# Designing a minibinder for a universal stress protein

The target is a nucleotide-binding universal stress protein of the UspA family, from Mucilaginibacter.

Target sequence: MKTILIPVDFSDTNTNAIKYAADMGCDMPVKKIILLKSYYTSVYEQILPSPDFLLISADDIENERQKIEAQLKELMKKLKNRCHENIEIETVVSTEPIVRAIHNVVEDQHPDLMIVGGDMGHELSMIGEQIIEIAKSSPVKVLIIPPDCNYQKIEQALVPCDLEAVARLGVLKGLNTSHSWLNPKLMLLYVDPKKKHIGREAEFEASVKQLVNCYECKLHYSEDKNIVRGILNFATEQQVQMIIALPGKHSFFYNLTHSSITEALSLNARHPVLILK

Starting binder: SVLEEIKDIFKDSGLPPVFTIIKNVSLGYFKSEEDMLLYLKALLEELKKFKESGEGDLKDPDKLEAIFEKVKEKFKGNKDIYEHVEIMIRTLFN

All structures and binding effects described here are computed, not measured.

## Binder helices 2 and 5

Step 1 changes binder Pro17 to His, Ile87 to Trp and Thr91 to Glu. Incorporating these substitutions is predicted to reduce affinity sharply. In the template, meaning the best design so far, Ile87 rests on target His103 and Ser137, Thr91 on target Lys136 and Ser137, and Pro17 has no lasting contact. The variant cannot be placed reliably on the target. Added bulk and charge may disturb the fit of helix 5, though no single substitution can be blamed. The starting design remains the template.

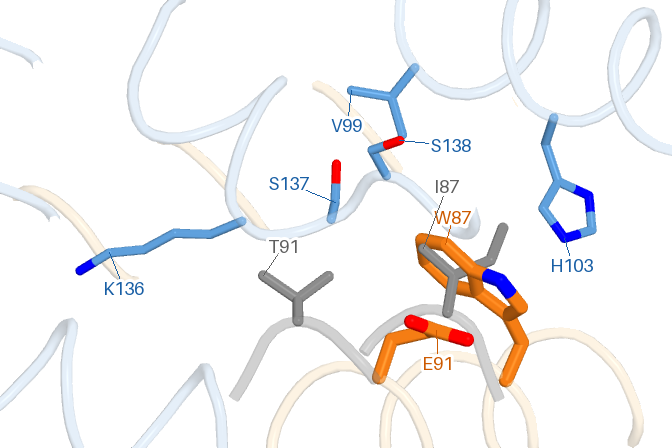
Ile87 to Trp and Thr91 to Glu near target His103, Lys136 and Ser137, with old side chains gray, new ones orange and target residues blue. Each close-up shows one of several predicted models, with close polar atoms joined by dashes; the text follows the consensus of the predictions, so the two can differ.

Step 2 changes Asn24 to Lys, Ile87 to Tyr and Thr91 to Trp. Predicted binding afterwards is much weaker. Asn24 of helix 2 hydrogen bonds to target Glu133 in the template, but the variant yields no dependable complex to compare. Both steps put an aromatic ring at position 87, so crowding is a plausible shared cause. We keep the template.

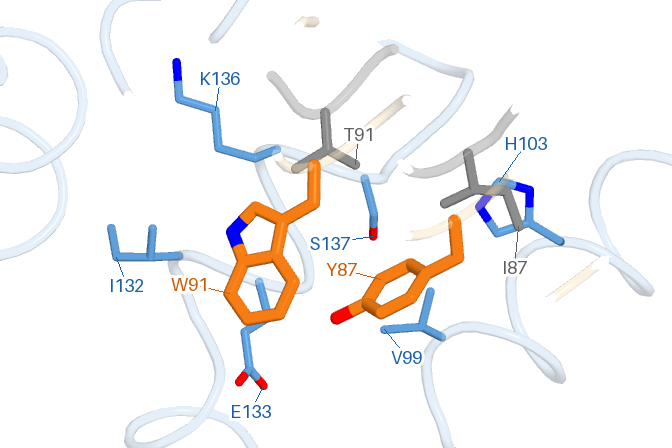
Ile87 to Tyr and Thr91 to Trp, with target His103, Glu133, Lys136 and Ser137.

## Around target Arg100 and Tyr44

Step 3 changes Tyr29 to Phe, Asp80 to Lys and Asn94 to Asp. The affinity prediction goes down. Phe29 lies against target Arg100 just as Tyr29 does, but Lys80 replaces a salt bridge to that arginine with a close pairing of positive charges. Position 94 loses its backbone hydrogen bond to target Gly248, and binder Asp62 loses its salt bridge to target Lys249. These polar losses probably explain the decline, and the template stands.

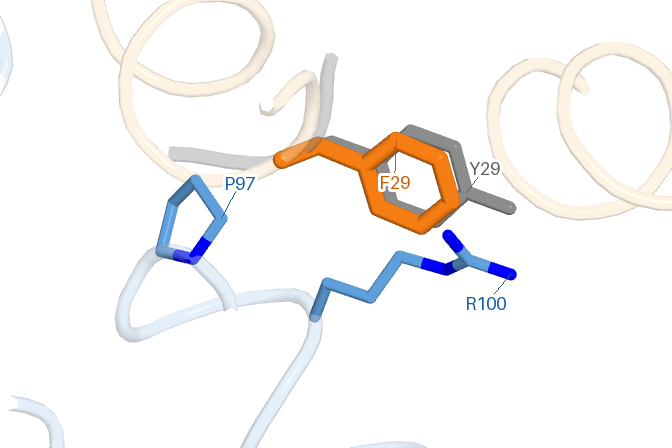
Tyr29 to Phe beside target Pro97 and Arg100.

Step 4 changes Glu33 to Arg in helix 3. This substitution is expected to leave affinity about the same. Glu33 leans on target Tyr44, whereas Arg33 only grazes target Gln46. Since even a charge reversal is tolerated, this side chain seems to contribute little here. Glu33 stays.

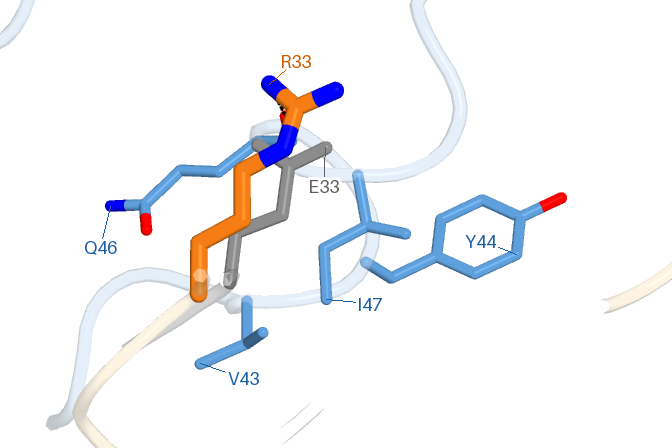
Glu33 to Arg, with target Val43, Tyr44, Gln46 and Ile47.

Step 5 changes Pro17 to Asp, Tyr29 to Trp and Lys51 to Leu. Modelled binding after these changes is greatly reduced. Of the original residues, only Tyr29 holds a steady contact, with target Arg100. The variant has no trustworthy bound arrangement, so contacts cannot identify the cause. Nothing is carried forward.

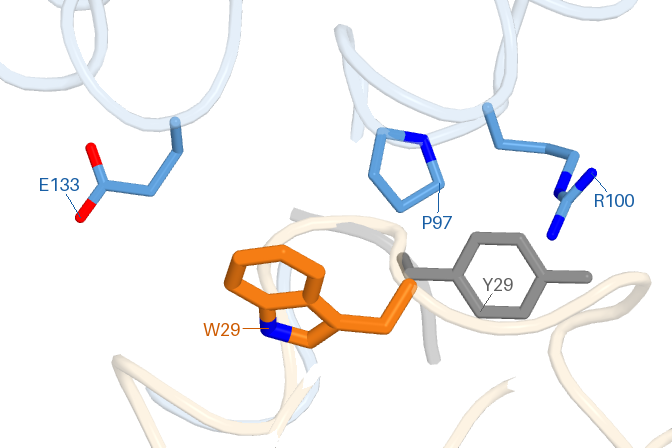
Tyr29 to Trp, with target Pro97, Arg100 and Glu133.

Step 6 changes Met36 to Ile, Asp80 to Thr and Leu92 to Lys. Computed affinity falls steeply. In the template, Met36 touches target Tyr44, Asp80 pairs with target Arg100, and Leu92 has no regular target partner. Neutral threonine cannot form that salt bridge, which may matter, but the variant's placement is too uncertain to tell. The template is unchanged.

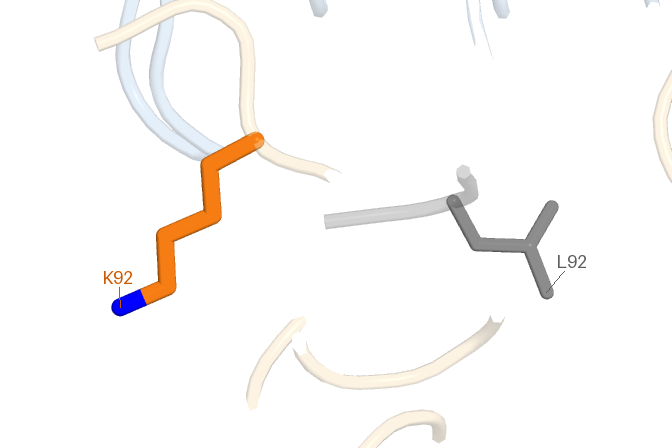
Leu92 to Lys, overlaid on the template's pose, with no target residue near enough to draw.

Step 7 changes Tyr29 to Trp alone. Incorporating it is predicted to boost affinity. Tyrosine contacts only target Arg100, while the larger indole also reaches target Val99 and His103. A broad, flat ring can cover both aliphatic carbons and the planar groups of arginine and histidine, which likely explains the gain. This variant becomes the template. By inference, the loss in step 5 involves Asp17, Leu51 or their interplay with Trp29.

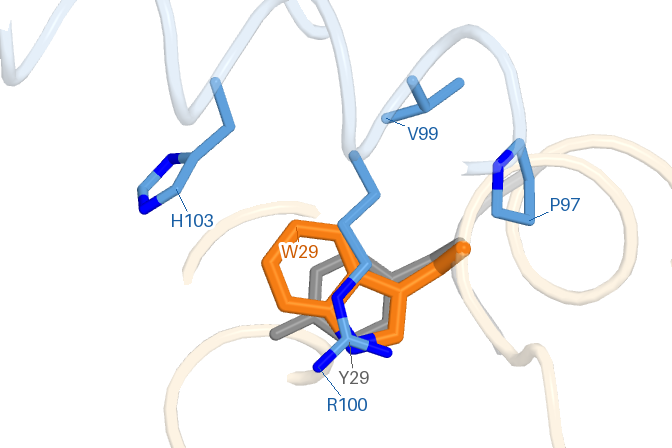
Tyr29 to Trp among target Pro97, Val99, Arg100 and His103.

## Binder helix 3 and the residues before it

Step 8 changes Met36 to Phe. Binding with this substitution is predicted to be far weaker. In the Trp29 template, Met36 no longer touches the target consistently, and the variant cannot be positioned with confidence. A rigid ring may be harder to accommodate than flexible methionine in this background, but the contacts do not settle it. We retain the template.

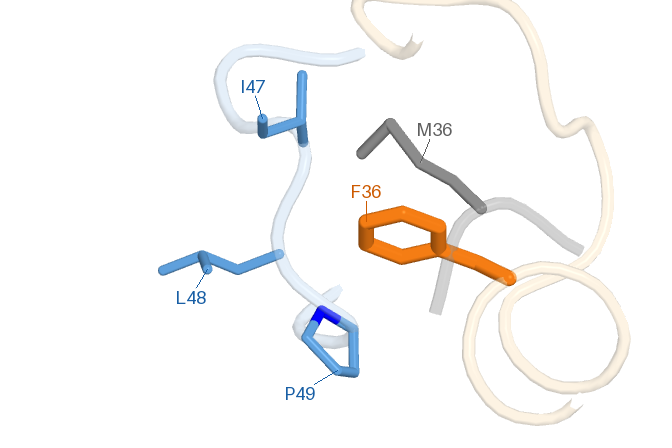
Met36 to Phe near target Ile47, Leu48 and Pro49.

Step 9 changes Lys31 to Arg, Met36 to Phe and Ala42 to Ser. The affinity prediction goes up. In the binder loop, Lys31 contacts target Tyr40 and makes a backbone hydrogen bond with it. Arg31 keeps the contact, loses that bond and forms a salt bridge with target Glu96, despite approaching the target's positive Arg100. The binder shifts, and Phe36 settles against target Tyr44 and Ile47, suitable partners for a nonpolar ring. Binder Leu3 also reaches Ile47, and Trp29 gains a backbone hydrogen bond with Arg100. Position 42 stays out of steady contact.

All three substitutions enter the template. Comparison with step 8 shows that the effect of Phe36 depends on its company, perhaps because the shifted binder has room for it.

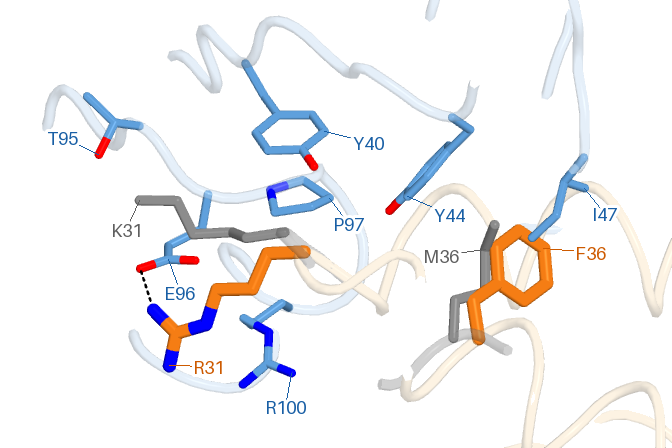
Lys31 to Arg and Met36 to Phe, with target Tyr40, Tyr44, Ile47, Glu96 and Arg100.

Step 10 changes Trp29 to Glu. Introducing glutamate is expected to cut affinity severely. Trp29 spans target Val99, Arg100 and His103, and without it no credible complex emerges. Although glutamate complements arginine in charge, this site appears to need a broad packing surface more. Trp29 stays.

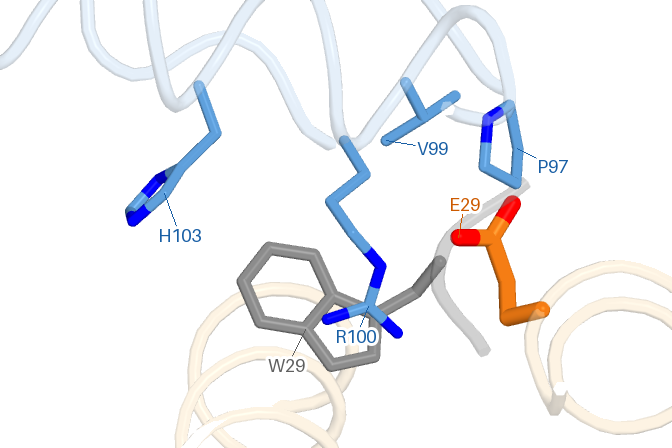
Trp29 to Glu beside target Pro97, Val99, Arg100 and His103.

## The binder's C terminus and loop

Step 11 changes Leu92 to Tyr in helix 5. Predicted binding afterwards is much reduced. Leu92 just brushes target Tyr254, while Tyr92 presses on target Lys136 and Phe252. The binder moves, bringing its Val18 onto target Leu256 and its Pro61 onto target Phe253. Meanwhile its Leu3, Val25 and Leu27 leave target Ile47, Ser137 and Leu48, respectively. The new contacts apparently do not repay what the movement costs, and Leu92 is retained.

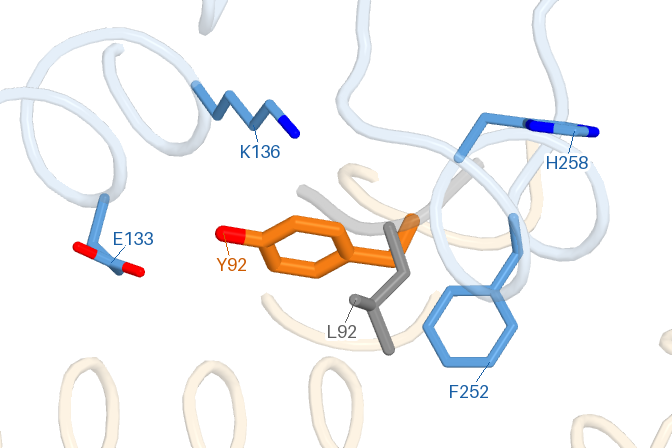
Leu92 to Tyr, with target Glu133, Lys136, Phe252 and His258.

Step 12 changes Arg31 to Asp and Asn94 to His. Computed affinity drops sharply. In the template, Arg31 pairs with target Glu96, and the backbone of Asn94 bonds to target Gly248. Aspartate would plausibly repel Glu96, but we have no reliable structure of the variant and cannot separate the two substitutions. Neither is kept.

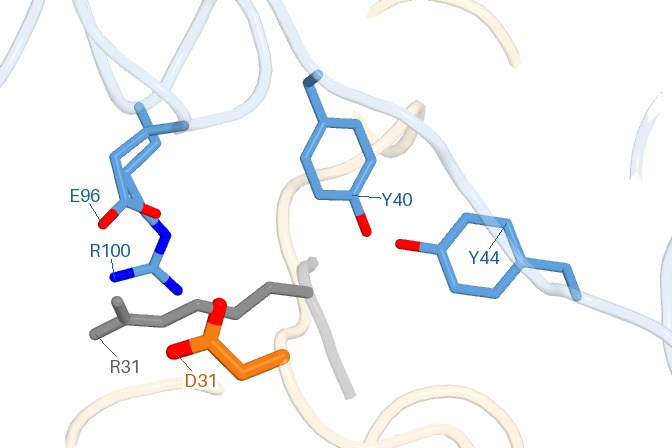
Arg31 to Asp, overlaid on the template's pose, with target Tyr40, Tyr44, Glu96 and Arg100.

## Along binder helix 2

Step 13 changes Pro17 to Asn and Ile21 to Arg. Incorporating the pair is predicted to raise affinity. Ile21 sits against target Lys136, whereas Arg21 extends along target Ile132 and Glu133 and forms salt bridges with target Glu133 and Glu263. That attraction presumably outweighs repulsion from nearby Lys136. Pro17, by now resting on target His258, gives way to an asparagine that only skims target His258, Ser259 and Glu263. The salt bridges offer an explanation, but neither substitution is tested alone. Both join the template.

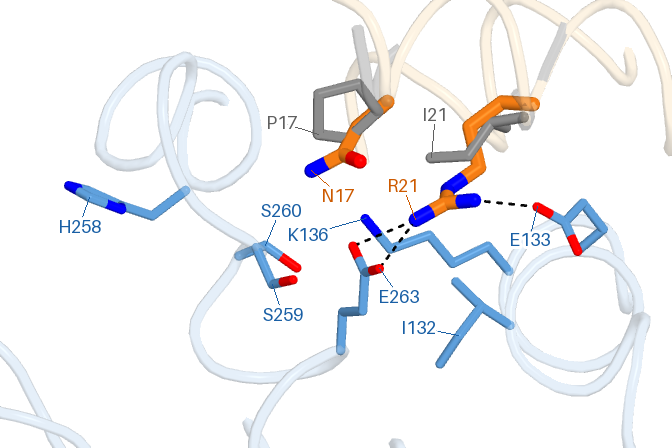
Ile21 to Arg and Pro17 to Asn, with target Ile132, Glu133, Lys136, His258 and Glu263.

Step 14 changes Trp29 to Met and Pro61 to Leu. Modelled binding after this pair is far weaker. Met29 keeps the contacts with target Val99 and Arg100 but misses target His103. In helix 4, Leu61 reaches target His250 and Leu256, where Pro61 has no stable contact. Binder Phe30 and Ser32 gain contacts with target Tyr44, while binder Glu33 parts from target Tyr44 and Glu45, and binder Leu3 from target Ile47. Either the missing ring or rearrangement caused by Leu61 could be responsible. The template stands.

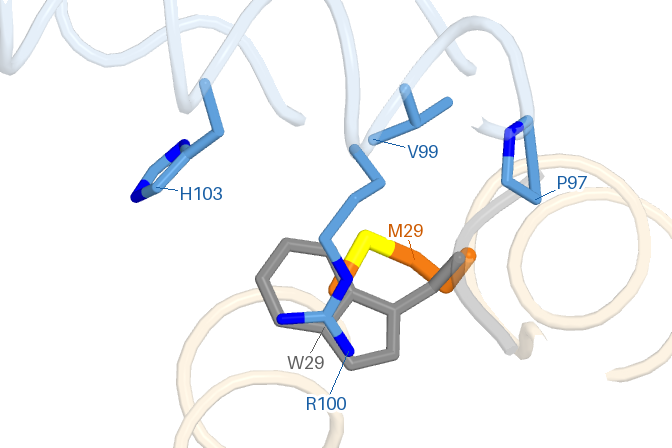
Trp29 to Met among target Pro97, Val99, Arg100 and His103.

## The whole interface

The best design is that of step 13, carrying Pro17 to Asn, Ile21 to Arg, Tyr29 to Trp, Lys31 to Arg, Met36 to Phe and Ala42 to Ser. It is predicted to bind far better than the start, and its interface is modelled with confidence.

Final binder: SVLEEIKDIFKDSGLPNVFTRIKNVSLGWFRSEEDFLLYLKSLLEELKKFKESGEGDLKDPDKLEAIFEKVKEKFKGNKDIYEHVEIMIRTLFN

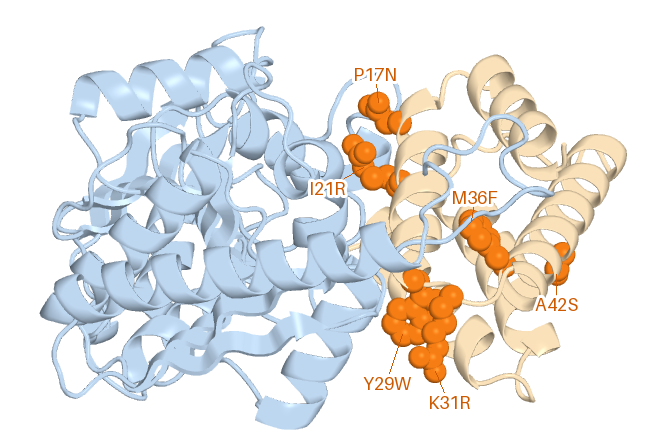
The final complex, with the target pale blue, the binder pale orange and side chains that differ from the start as orange spheres.

The predictions favor a large aromatic side chain at binder position 29, covering target Val99, Arg100 and His103. Tryptophan there is the only gain traced to a single substitution. They also favor designs with complementary charges: Arg21 facing target Glu133 and Glu263, Arg31 facing target Glu96, and Asp80 facing target Arg100. Nonpolar binder residues Leu3, Phe36, Leu37 and Leu40 gather around target Ile47, although Phe36 is favored only when introduced with Arg31 and Ser42. Modestly sized Ile87 and Thr91 fit against target His103, Lys136 and Ser137, while binder Arg90 and Asn94 hydrogen bond to the target backbone.

The predictions argue against glutamate at binder position 29 and tyrosine at 92. With less certainty, because the substitutions come in groups, they also discourage methionine at 29, aromatic bulk at 87 and 91, and charge reversal at 31 or 80.